# Shaping a minibinder against RimM

The surface of the bacterial ribosome maturation factor RimM covered by this binder combined exposed strand edges, hydrophobic patches and many acidic side chains. The 77-residue minibinder rested two helices on one patch and extended an arginine-rich tail along the target.

Target sequence: MRCIPVGKVVAEHGLKGEVRFKYYNEVSEEFLKYTSLYAERDGRRTELRPAGIRFQKGFFYIKFEGLDRPEMVSFLMNQELCVREEDLPLPDSDEYYDYQLIGLDVINLRGEKIGKVEQILHTGANDVMVVTGIREIFVPMVDGYVSKIDLGSSCIMVDEDALLV

Starting binder: MSFFLRMALRMSKLEDFNEVIQFVRELMRLFGYPLTEEDVREIIKKYKATTPEELLEAILEEFGIRFSHLVRRTRRR

The predicted pose of the binder on its target:
Amino acid sequence: MRCIPVGKVVAEHGLKGEVRFKYYNEVSEEFLKYTSLYAERDGRRTELRPAGIRFQKGFFYIKFEGLDRPEMVSFLMNQELCVREEDLPLPDSDEYYDYQLIGLDVINLRGEKIGKVEQILHTGANDVMVVTGIREIFVPMVDGYVSKIDLGSSCIMVDEDALLV
Amino acid sequence: MSFFLRMALRMSKLEDFNEVIQFVRELMRLFGYPLTEEDVREIIKKYKATTPEELLEAILEEFGIRFSHLVRRTRRR
Repeated sequence: MRCIPVGKVVAEHGLKGEVRFKYYNEVSEEFLKYTSLYAERDGRRTELRPAGIRFQKGFFYIKFEGLDRPEMVSFLMNQELCVREEDLPLPDSDEYYDYQLIGLDVINLRGEKIGKVEQILHTGANDVMVVTGIREIFVPMVDGYVSKIDLGSSCIMVDEDALLV
Repeated sequence: MSFFLRMALRMSKLEDFNEVIQFVRELMRLFGYPLTEEDVREIIKKYKATTPEELLEAILEEFGIRFSHLVRRTRRR
């Protein structure tokens, strides 16, 4: 039961227990569909049930059931909130969540290990893997550079010779 | 911000600013934005970038490049 961070509480708001929340993904109706959010602290997972969500100026404002005053939400300040992995929408067939790719082994066409996916850059044109370990390289998520993504084997094969260091 | 710092350091080791411009062009080609030298110089002027770190920030802002967050989606093309 893996819990995936989806945003961070950045401030208390008002007198009735609202929090200001920065969502990590692009703003969409997708966030409004979650019926449970979780805060994890010291190995404990606290379920938080939104009773009201509104969006204004780049932030969600969330009221949680049973948390009716600012002092009741103070433990959430600067906390990430997460959803269960099974509650995430399924990606399209040629699409992956960043968390599925980060940490995968990356090998070249000769089977030599290059490193692991450290980060993804979202450029608006190509999405680009930042691979680190033995070497640091940038791999555009394009068929000419990415030969195979095998989540079952936790590896990605890339055409390293097509890249510039 | 490990990526940002490492990239800024690589750019700062180049001998002159013309080499920084060519490095940015090559990086942006991989990102899917083939830029000319003039394109980069116009970005430098627009953001008044005088250091490699400032140029990197300008590039990120100009093209809306965002770092990974676990729930963002990556599309293979």

All structures and binding outcomes here were predicted from models, not measured.

## The helical face and the tail

The first variant changed binder methionine 7 to arginine, leucine 70 to asparagine and arginine 75 to tyrosine. Predicted affinity held steady. In the first helix, Arg7 traded packing on target Phe138 for a salt bridge to Glu136. In the tail, Asn70 lost leucine's packing on target Pro5 and Tyr99, while Tyr75 replaced salt bridges to target Asp94 and Glu95 with a hydrogen bond and packing against Glu95. Gains and losses may have cancelled, and the starting design remained the current lead.

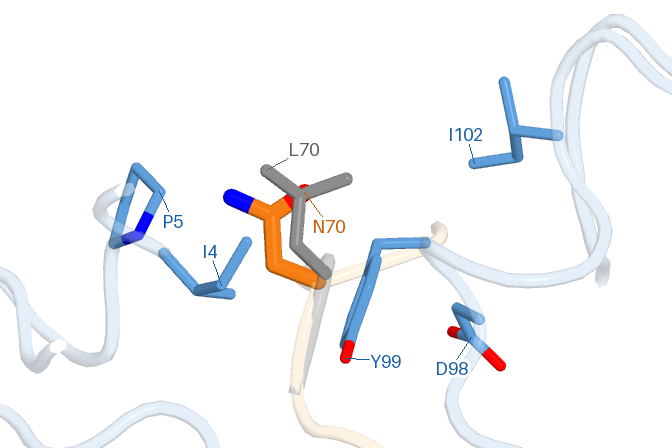
Leucine 70 to asparagine near target Pro5, Asp98 and Tyr99, with the old side chain gray, the new one orange and target residues blue. Throughout, dashed lines are the polar contacts of just the one model drawn; the text counts only contacts that most of the models share.

Swapping arginine 10 to tyrosine, leucine 27 to isoleucine and tyrosine 33 to arginine gave a comparable predicted binder, which was not kept. Position 10 lost its salt bridge to target Glu136, but Ile27, in the second helix, still rested on target Phe138. In the following loop, Arg33 preserved part of tyrosine's hold on target Thr123 and Ala125.

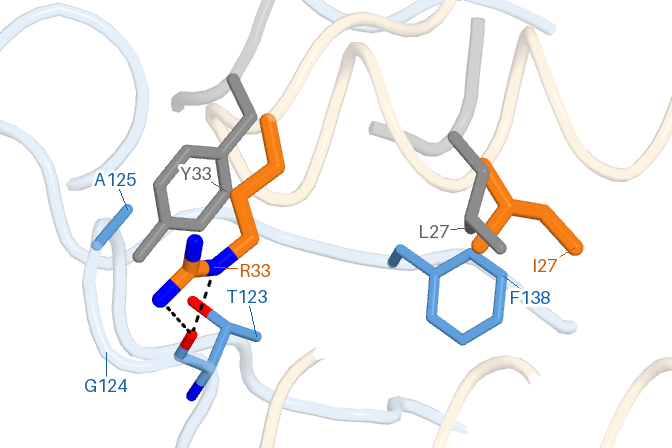
Tyrosine 33 to arginine and leucine 27 to isoleucine, with target Thr123, Ala125 and Phe138.

Next came leucine 70 to proline, in the tail loop. Predicted affinity rose sharply, and this variant became the current lead. Proline gave up packing on target Tyr99 but kept its backbone bond there and its contact with target Pro5. New hydrogen bonds joined binder Ser68 to target Gln119, and the backbones of binder His69 and Pro70 to target Asp98. Because its ring restricts backbone rotation, proline probably steadied the loop in a shape suited to this surface.

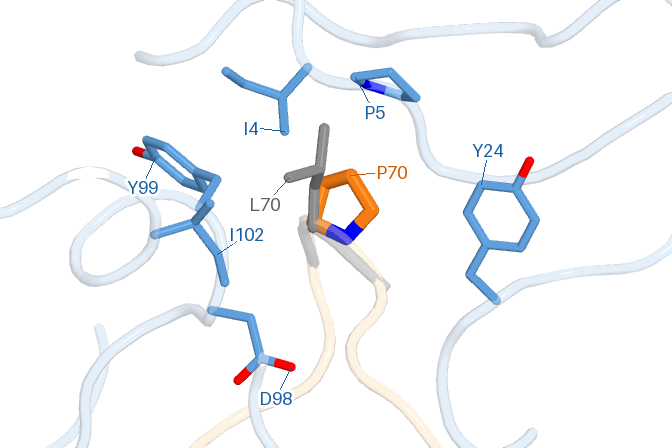
Leucine 70 to proline, with target Pro5, Tyr24, Asp98 and Tyr99.

Changing phenylalanine 3 to methionine left predicted binding much the same, so the lead stood. The flexible side chain lost target Leu121 but still reached Val130 and Phe138, suggesting that this first-helix position did not require an aromatic ring.

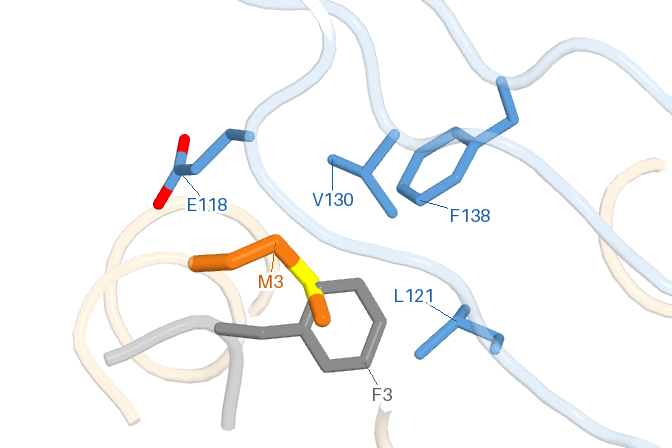
Phenylalanine 3 to methionine, with target Leu121, Val130 and Phe138.

Glutamate 26 to proline produced a far poorer predicted binder and was discarded. Neither residue made lasting contact with the target, yet nearby binder Phe31 lost its backbone hydrogen bonds to target Thr123 and Asn126. Proline lacks the amide hydrogen that helices rely on, so it may have distorted the end of the second helix.

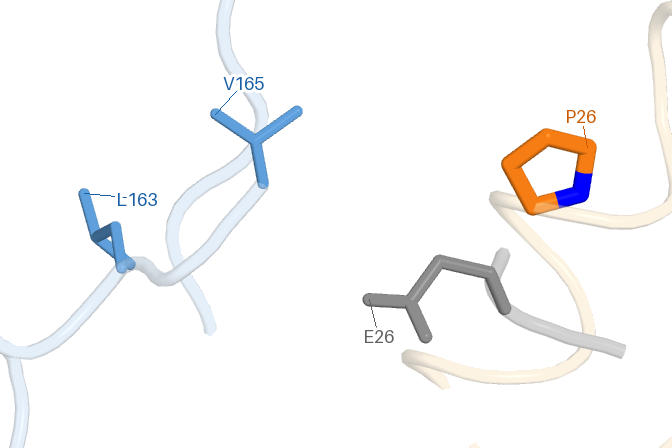
Glutamate 26 to proline, with target Leu163 and Val165.

With histidine 69 changed to serine, the design was predicted to bind more tightly and became the current lead. Histidine had leaned against target Tyr24, whereas serine hydrogen-bonded to that residue's backbone. Farther along the tail, binder Arg75 gained a salt bridge to target Asp92. A small hydroxyl side chain apparently suited the loop, even though binder Pro70 lost its backbone bond to target Asp98.

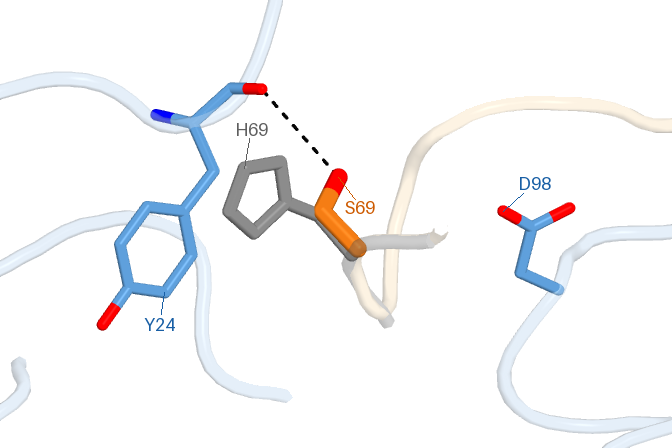
Histidine 69 to serine, with target Tyr24 and Asp98.

## The binder's amino-terminal end

One variant combined phenylalanine 3 to valine, leucine 5 to glutamate and methionine 28 to leucine. It was a better predicted binder, and all three swaps were carried forward. Val3 kept contact with target Val130, left Leu121 and Phe138, and picked up Gln119. Binder positions 5 and 28 had no persistent partner on the target before or after. These contacts did not clearly explain the gain, and no single swap could be credited.

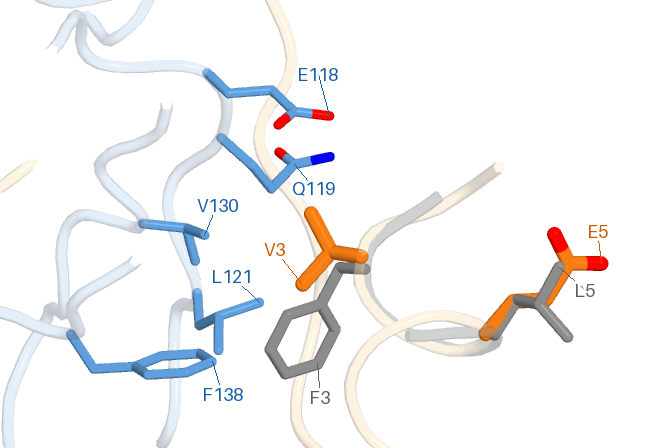
Phenylalanine 3 to valine and leucine 5 to glutamate, with target Gln119, Leu121, Val130 and Phe138.

Serine 2 to glutamate made little difference to predicted affinity and was not adopted. Serine had not engaged the target, while glutamate brought a negative charge near target Glu118. A mobile chain end may have softened the repulsion.

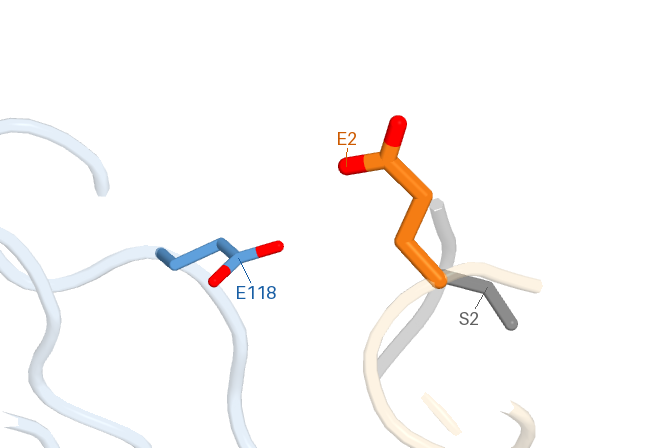
Serine 2 to glutamate, with target Glu118.

## The tail strand

When threonine 74 was changed to isoleucine, predicted affinity fell, so threonine stayed. Both residues paired with the backbone of target Tyr96 and lay against Asp127 and Met141, but only threonine could offer a hydroxyl to target Asp98. Neighboring binder Arg73 also lost its salt bridge to target Glu95. Isoleucine's new packing on target Tyr96 and Ile120 seemingly could not repay these polar losses.

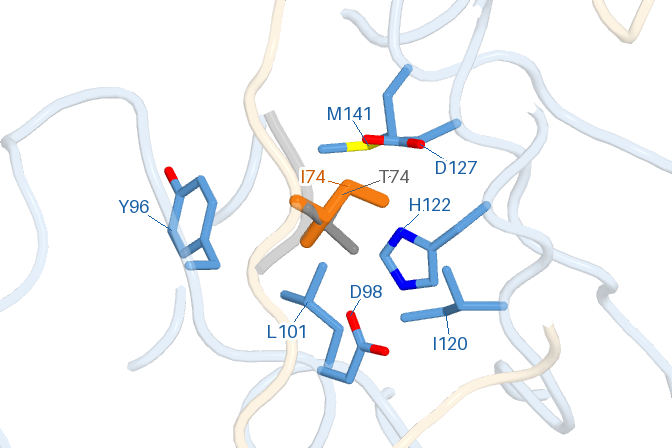
Threonine 74 to isoleucine, with target Tyr96, Asp98, Ile120 and Met141.

## The helical body and its edges

Together, methionine 7 to leucine, arginine 10 to lysine and leucine 60 to phenylalanine left predicted affinity about level, and none was retained. The first two conserved their chemistry: Leu7 still touched target Phe138, and Lys10 still paired with target Glu136. Binder Val3 also reached target Phe138, while position 60, in the fourth helix, stayed out of the interface.

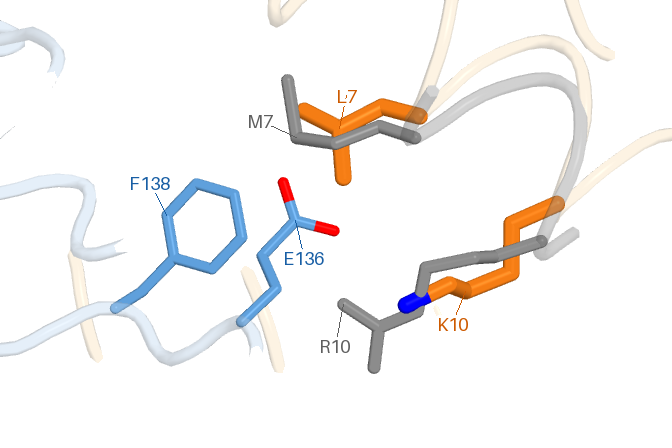
Methionine 7 to leucine and arginine 10 to lysine, with target Glu136 and Phe138.

The variant changing leucine 9 to glutamate was predicted to bind about as tightly as the lead and did not replace it. Neither side chain at this first-helix position engaged the target, which probably explained why a new charge was tolerated.

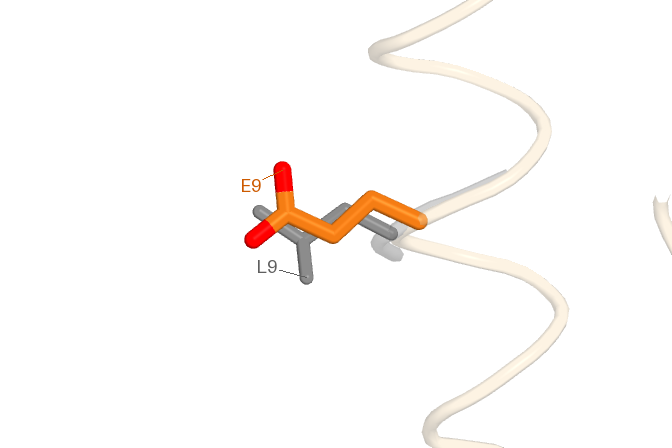
Leucine 9 to glutamate, with no target residue near enough to show.

Lysine 48 to arginine had no appreciable effect on predicted binding and was set aside. It preserved a positive charge at a loop position that had no regular contact with RimM.

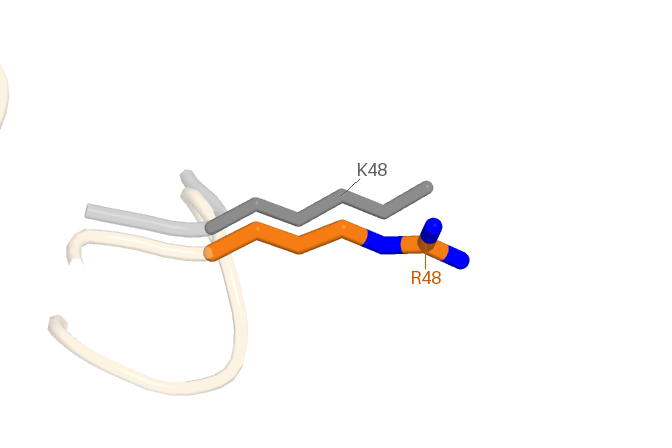
Lysine 48 to arginine, with no target residue close by.

Leucine 9 to glutamate, arginine 10 to lysine and leucine 60 to phenylalanine were then combined. Predicted affinity scarcely moved, leaving the lead in place. Lys10 maintained the salt bridge to target Glu136, and the other two positions remained uninvolved. A new hydrogen bond from binder Arg77 to target Asn126 brought no evident benefit.

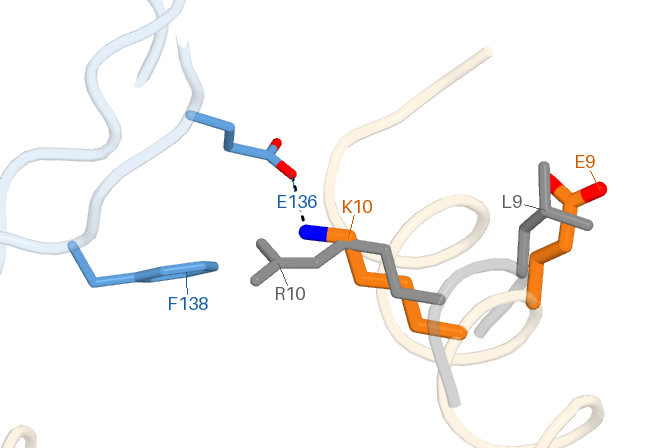
Arginine 10 to lysine and leucine 9 to glutamate, with target Glu136 and Phe138.

## The interface loops

Glycine 32 to threonine altered the turn after the second helix. This variant was predicted to bind much more weakly and was dropped. Either residue only grazed target Ala125 and Asn126, but with threonine, binder Leu30 and Phe31 lost their backbone bonds to target Asn126, and Phe31 also lost its bond to target Thr123. Glycine can adopt backbone angles that are difficult for branched residues, and the turn probably depended on that freedom.

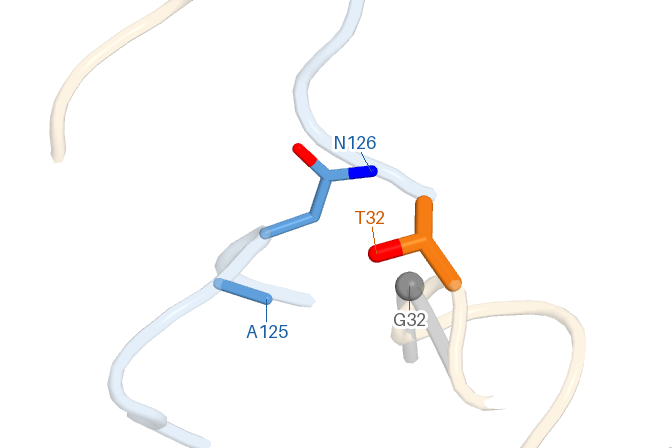
Glycine 32 to threonine, with target Ala125 and Asn126.

Changing proline 70 to asparagine gave a poorer predicted binder, and proline was retained. Asparagine exchanged packing on target Pro5 and Tyr24 for packing on Ile4 and Tyr99, and hydrogen-bonded to the backbone of target Pro5. Asparagine had earlier performed like leucine, though alongside other swaps. Both results fitted the idea that proline's rigid shape mattered more than an extra hydrogen bond.

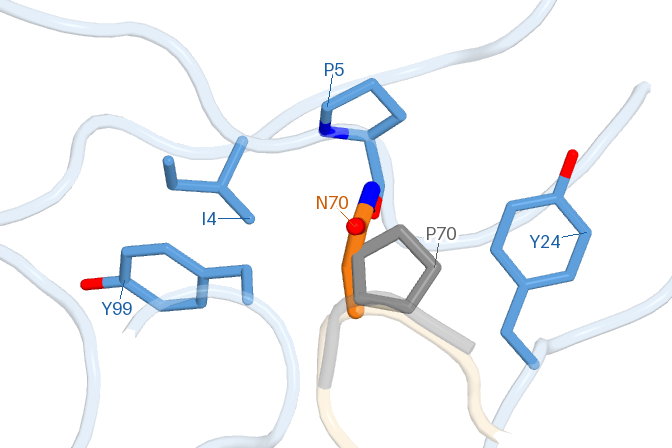
Proline 70 to asparagine, with target Ile4, Pro5, Tyr24 and Tyr99.

## The whole interface

The best design carried Val3, Glu5, Leu28, Ser69 and Pro70. It was a far better predicted binder than the starting design, and its interface was modelled with confidence.

Final binder: MSVFERMALRMSKLEDFNEVIQFVRELLRLFGYPLTEEDVREIIKKYKATTPEELLEAILEEFGIRFSSPVRRTRRR

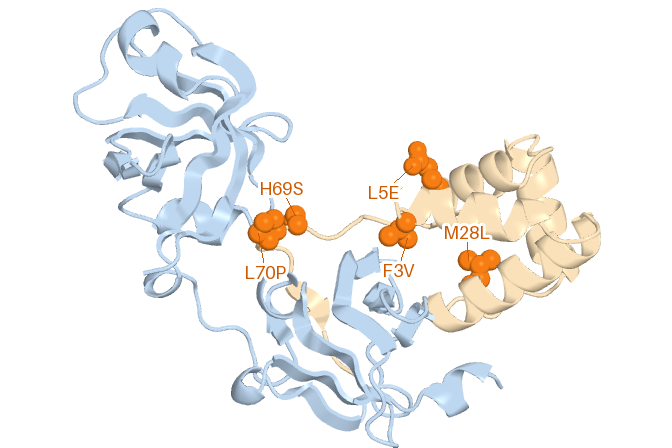
The final complex, with the target pale blue, the binder pale orange and side chains that differ from the start as orange spheres.

The predictions favored a binder that presented its backbone precisely to RimM. In the tail, that meant a small hydrogen-bonding serine at 69, a rigid proline at 70 and a threonine hydroxyl at 74, with binder arginines 66, 72, 73, 75 and 76 meeting the target's acidic residues. On the helices, hydrophobic side chains at 3, 7, 27 and 31 covered the patch around target Leu121, Val130 and Phe138, and positive charges at binder positions 6 and 10 faced target Glu136. This face tolerated several substitutions.

The swaps to avoid were proline at 26, threonine in place of Gly32, isoleucine at 74 and asparagine in place of Pro70. The largest predicted losses came from positions that hardly met the target themselves but appeared to hold binder Phe31 in place for backbone hydrogen bonding.